The target was a DHHA1 domain-containing protein from Streptomyces. The site in question was a set of glycine-rich strands bordered by loops and helices.

Target sequence: LQAAAGLAESAKDIKGVADVTGQVPDGTTADDQRKLVLDVRGRNQGGRAAVVALFSGVNGKPLTVIATNEAARERGLMAGELVRTAAKSLGGGGGGKPDVAQGGGQNPAAVGEAVVAVERLVADTAK

Starting nanobody: QVQLVESGGGSVQAGGSLRLSCAASGVTDSIYAMGWFRQAPGKQREFVAAIDTYDGYPYYADSVKGRFTITRDNAKNTMYLQMDSLKPEDTAVYYCNAGEWFTGEPTDGYWGQGTQVTVSS

All structures and binding outcomes here came from prediction, and none from measurement. Residues are numbered sequentially along each chain, not by an antibody scheme, and every mutation was in the binder.

In round 1, introducing D55→N into CDR2 weakened predicted binding. The mutation removed a negative charge, but neither version had a reliable pose, so contacts could not explain the drop.

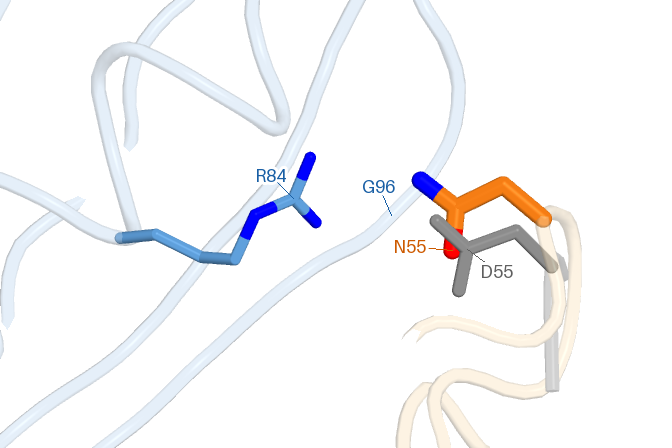
D55→N near target R84 and G96, with the old side chain gray, the new one orange and target residues blue. The close-ups each come from a single predicted structure, whose polar contacts are dashed; the description keeps to bonds found in a majority of the models.

Round 2 paired Y57→Q in CDR2 with W101→H in CDR3, leaving a weaker predicted binder. Two large aromatics became smaller polar residues, again with no trustworthy pose to interpret. The starting design remained the incumbent.

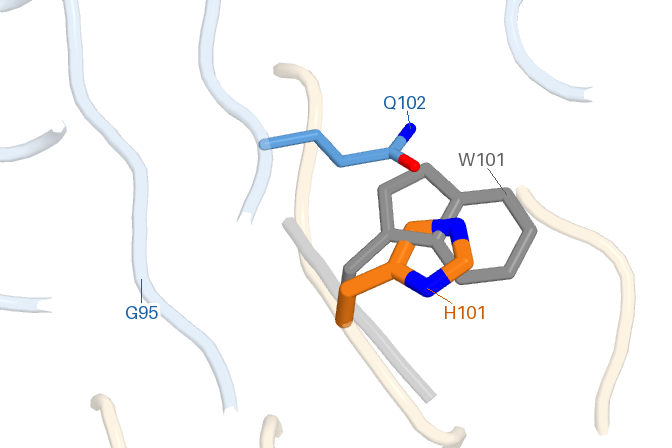
W101→H near target G95 and Q102, with the old binder overlaid on the new pose.

Round 3 evaluated W101→F, T103→S and D108→E in CDR3, which helped predicted binding and became the incumbent. A credible pose emerged, with F101 against target L63, Q102 and G103. S103 grazed target G104, G105 and Q106, while E108 made no consistent contact. The smaller ring may have fitted the strand surface better, though no mutation was isolated.

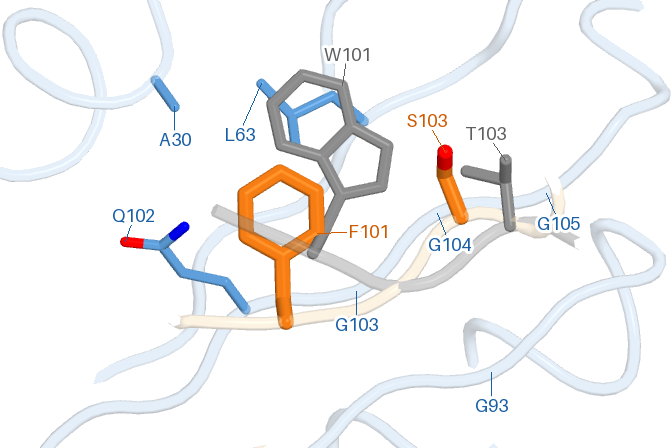
W101→F and T103→S near target L63 and Q102 through G105.

When Y32→N, D52→Y and F102→L went in for round 4, predicted binding weakened sharply. In the incumbent, Y32 of CDR1 had rested on target G96 and K97, and F102 on target G92 through G94. D52 of CDR2 had touched target G95 and formed a salt bridge with R84. The variant had no dependable pose, and any of the three mutations could have been responsible.

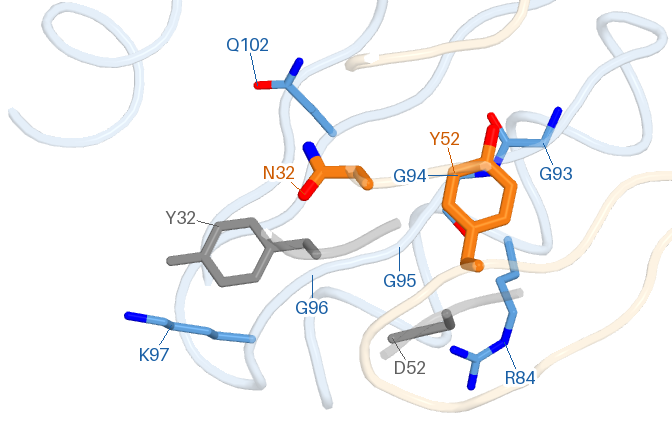
D52→Y and Y32→N near target R84, G95, G96 and K97.

In round 5, F102→L alone left a stronger predicted binder and was kept. The CDR3 leucine gave up the ring's glycine contacts and only brushed target G104 and Q106. The pose shifted, bringing A33 onto target G94 and framework F47 onto target G92 and Q106, while Y59 lost its hydrogen bond to the target G94 backbone. The benefit probably came from this reseating, which cast suspicion on the other two mutations of round 4.

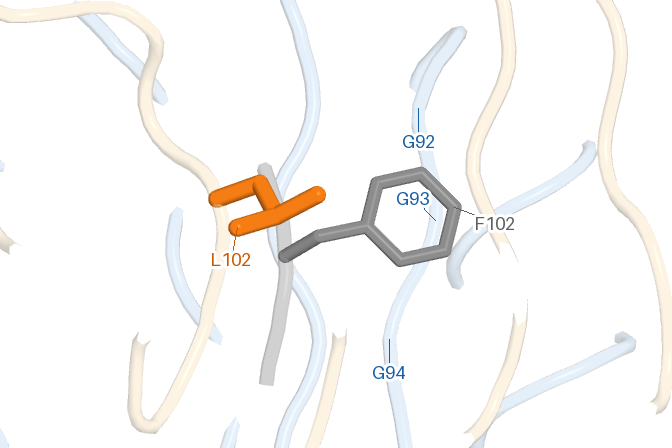
F102→L near target G92, G93 and G94.

Round 6 tested Y59→V in CDR2, which neither helped nor hurt predicted binding and was not kept. Tyrosine had covered target R84, A87, G93 and G94, whereas valine met only the helix residues R84 and K88. Changes elsewhere may have balanced out: among them, D62 gained a salt bridge with target K88, while E105 lost contact with target N59.

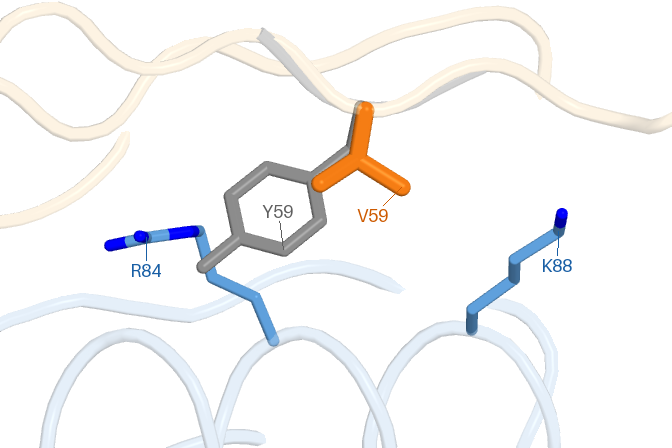
Y59→V near target R84 and K88, with the old binder overlaid on the new pose.

With D55→W and S103→Y introduced in round 7, predicted binding fell steeply and the pose became uncertain. D55 had formed a salt bridge with target R84, and S103 had sat lightly against target K61, G105 and Q106. Losing the charge pair or crowding either spot with an aromatic could have caused this.

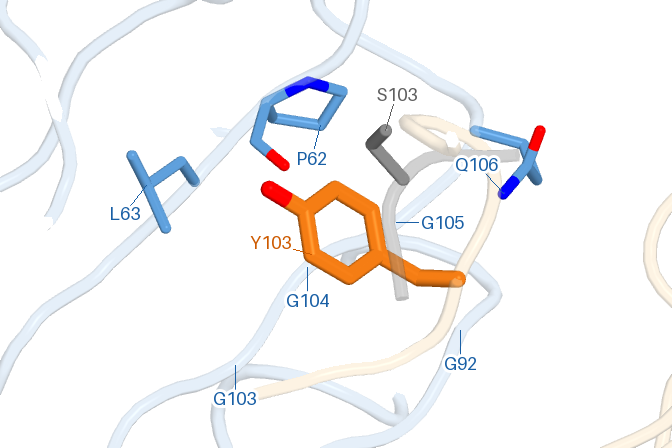
S103→Y near target G104, G105 and Q106, with the variant overlaid on the earlier pose.

In round 8, D55→E left a far weaker predicted binder. Aspartate had paired with target R84, but the glutamate variant could not be placed reliably. Since the charge was unchanged, the extra methylene apparently mattered, suggesting that this position was sensitive to side-chain length.

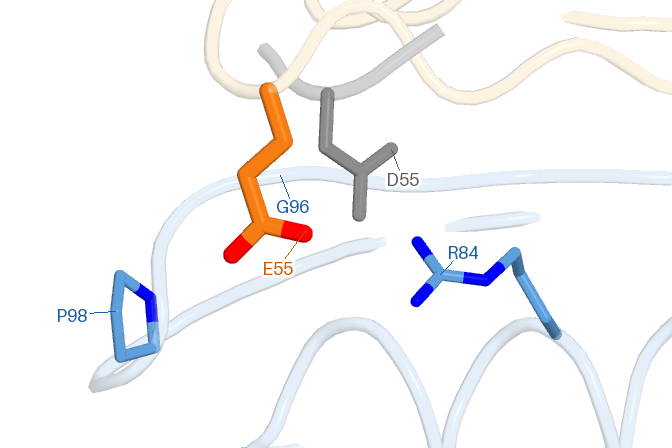
D55→E near target R84, G96 and P98.

Round 9 evaluated Y32→T with Y59→I, which helped predicted binding, and both were carried forward. T32 stayed on target G95 and G96 and replaced tyrosine's packing against Q102 with a hydrogen bond. I59 left the glycines and lay on target R84 and K88, while framework R45 and F47 gained backbone hydrogen bonds to target Q106. Valine had made the same helix contacts without benefit, which hinted at threonine as the contributor but did not prove it.

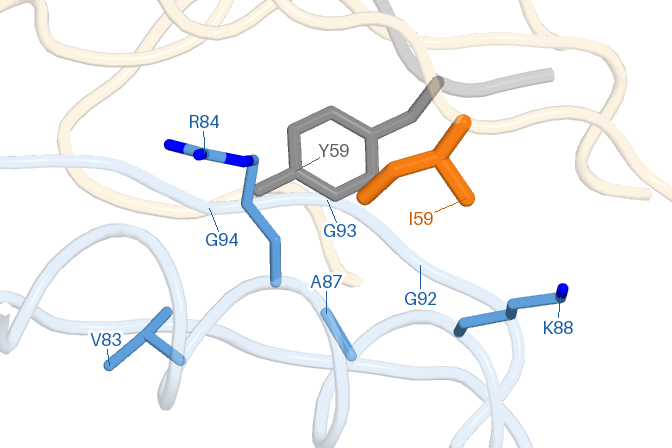
Y59→I near target R84, A87, K88 and G92 through G94.

Introducing I59→Y and E100→P in round 10 improved predicted binding and gave a new incumbent. The restored tyrosine spanned target R84, K88 and G92 through G94, and hydrogen bonded to the G94 backbone. Having no side chain, glycine leaves its backbone accessible to such rings and hydroxyls.

In CDR3, E100 had formed a salt bridge with target R34 and a backbone hydrogen bond to target Q102, but had also sat near the like charge of target D31. Proline instead nestled against target A30 and Q102, perhaps relieving repulsion and stiffening the loop. Elsewhere, D52 and Y57 gained hydrogen bonds to target G96 and K88 respectively, while T32 lost its bond to target Q102. The two mutations' contributions could not be separated.

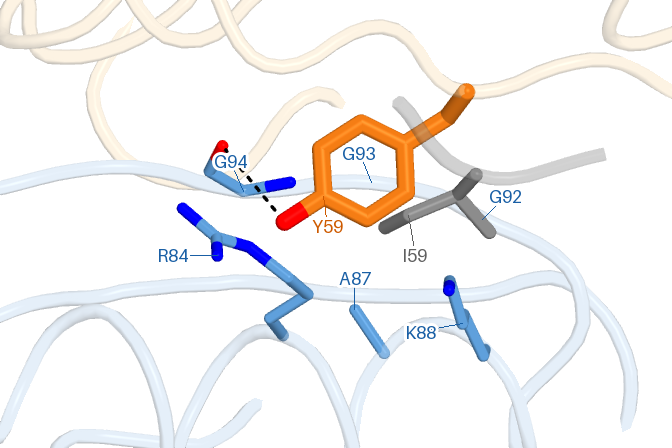
I59→Y near target R84, K88 and G92 through G94.

In round 11, D52→R left a much weaker predicted binder with no convincing pose. Aspartate had tucked against target G95 and hydrogen bonded to the G96 backbone. Arginine was probably too long for that space, and its positive charge may have been unwelcome near target R84.

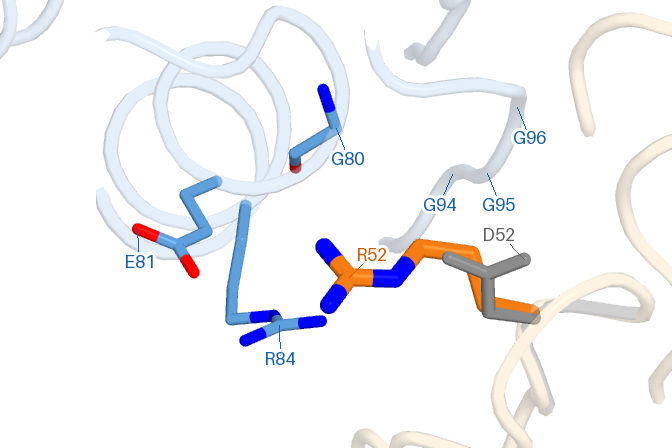
D52→R near target R84, G95 and G96, with the variant overlaid on the earlier pose.

Round 12 tested D55→E with P100→V, which hurt predicted binding badly. E55 retained the salt bridge with target R84, but valine lost proline's contact with target A30 and only skimmed Q102. The pose moved, costing T32 its hydrogen bond to the target G95 backbone and A33 its contact with target G94. Because D55→E had already been damaging alone, valine's share was unclear.

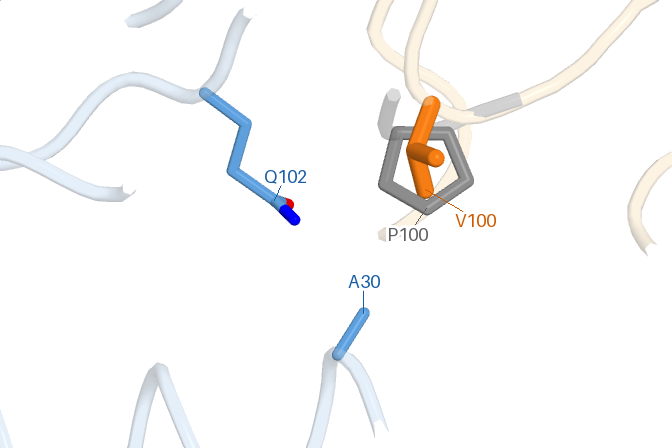
P100→V near target A30 and Q102.

When P100→Y, S103→R and E105→L entered CDR3 in round 13, predicted binding dropped heavily and no clear pose remained. P100 had lain on target A30 and Q102, and S103 had made a backbone hydrogen bond to target Q106. E105 had rested on target V58, N59 and K61, hydrogen bonding to N59. Added bulk or the loss of that polar contact were plausible causes.

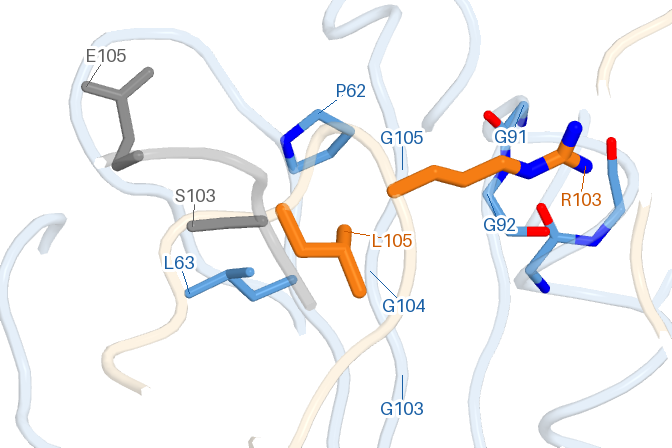
E105→L and S103→R near target L63, K88 and G103 through G105, with the variant overlaid on the earlier pose.

In round 14, Y59→F, L102→R and E105→D left a weaker predicted binder. Phenylalanine preserved tyrosine's packing but lacked the hydroxyl that bonded to target G94. The shorter D105 lost target V58 and N59 and scarcely reached K61. Where leucine had grazed target Q106, R102 hydrogen bonded to target S56 and Q106 and lay along K61, P62, L63 and G104. Those gains apparently did not cover the losses, which included F101's contacts with target A30 and L63.

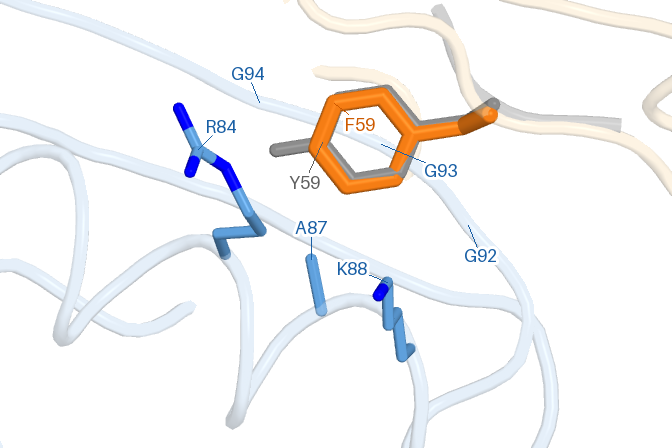
Y59→F near target R84, K88 and G92 through G94.

Round 15 evaluated T32→L with S103→T, which greatly hurt predicted binding. Leucine touched target G95, G96 and Q102 but lacked threonine's hydrogen bond to the G95 backbone. T103 leaned on target G105 and lost the backbone hydrogen bond to Q106. D52 gained a salt bridge with target R84, but Y59 and F101 both shed contacts, so the larger side chains may have disturbed a close fit.

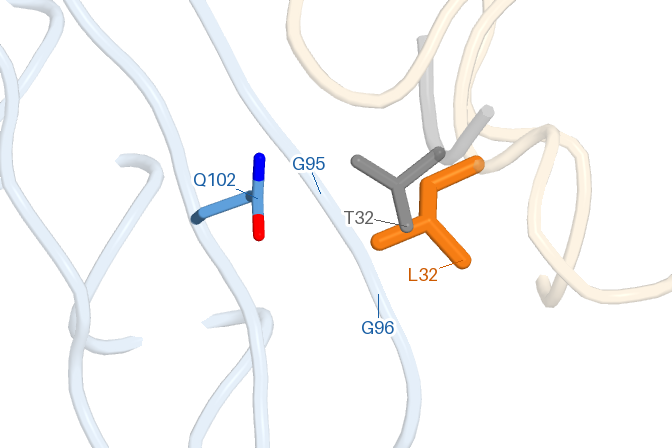
T32→L near target G95, G96 and Q102.

With F101→D and S103→I introduced in round 16, predicted binding was far weaker and the pose unresolved. F101 had nested among target A30, L63, V65 and Q102, with its backbone hydrogen bonded to that of target G104. Burying a charge in that largely nonpolar patch was probably costly, though isoleucine may also have disrupted S103's backbone bond to target Q106.

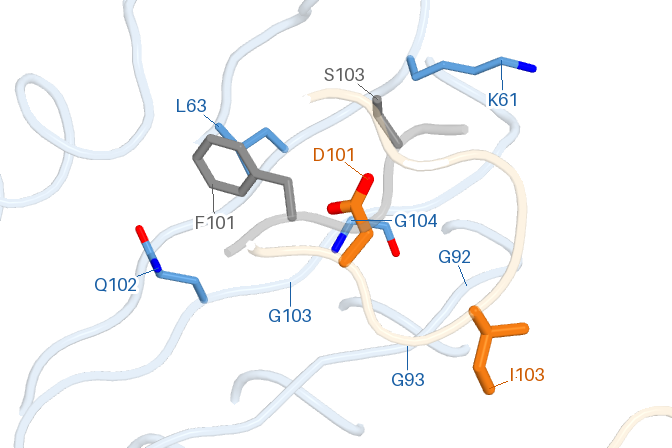
F101→D and S103→I near target L63, Q102, G103 and G104.

The best design was the one from round 10, predicted to bind far better than the start and with a confidently modelled interface. It carried Y32→T, E100→P, W101→F, F102→L, T103→S and D108→E.

Final sequence: QVQLVESGGGSVQAGGSLRLSCAASGVTDSITAMGWFRQAPGKQREFVAAIDTYDGYPYYADSVKGRFTITRDNAKNTMYLQMDSLKPEDTAVYYCNAGPFLSGEPTEGYWGQGTQVTVSS

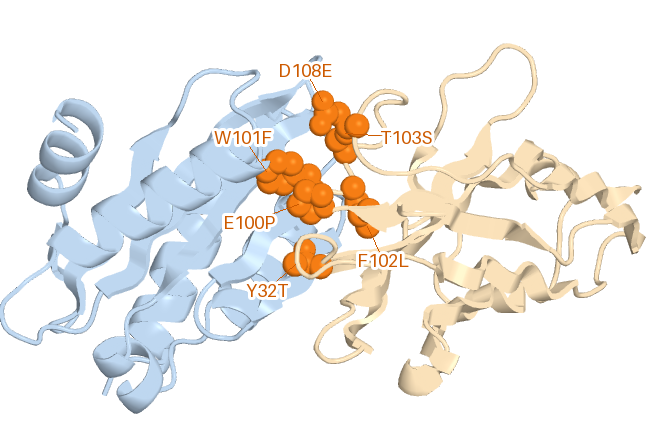
The final complex, with the target pale blue, the binder pale orange and side chains that differ from the start as orange spheres.

Overall, the predictions favored a binder that lay close against the target's exposed backbone. That meant small polar residues: T32 and D52 at target G95 and G96, and S103 at target Q106. At the target's R84 and K88 helix, they favored a short acid at binder position 55 and tyrosines at 57 and 59, with Y59 also reaching the glycine strand. P100 and F101 suited the nonpolar patch around target A30, L63 and V65, while E105 reached target N59. Leucine beat phenylalanine at binder position 102 despite making little contact itself.

The clearest things to avoid were arginine at binder position 52 and lengthening or neutralizing D55. Bulk at 103, leucine at 32 and charge at 101 also looked unfavorable, although each was tried only alongside other mutations.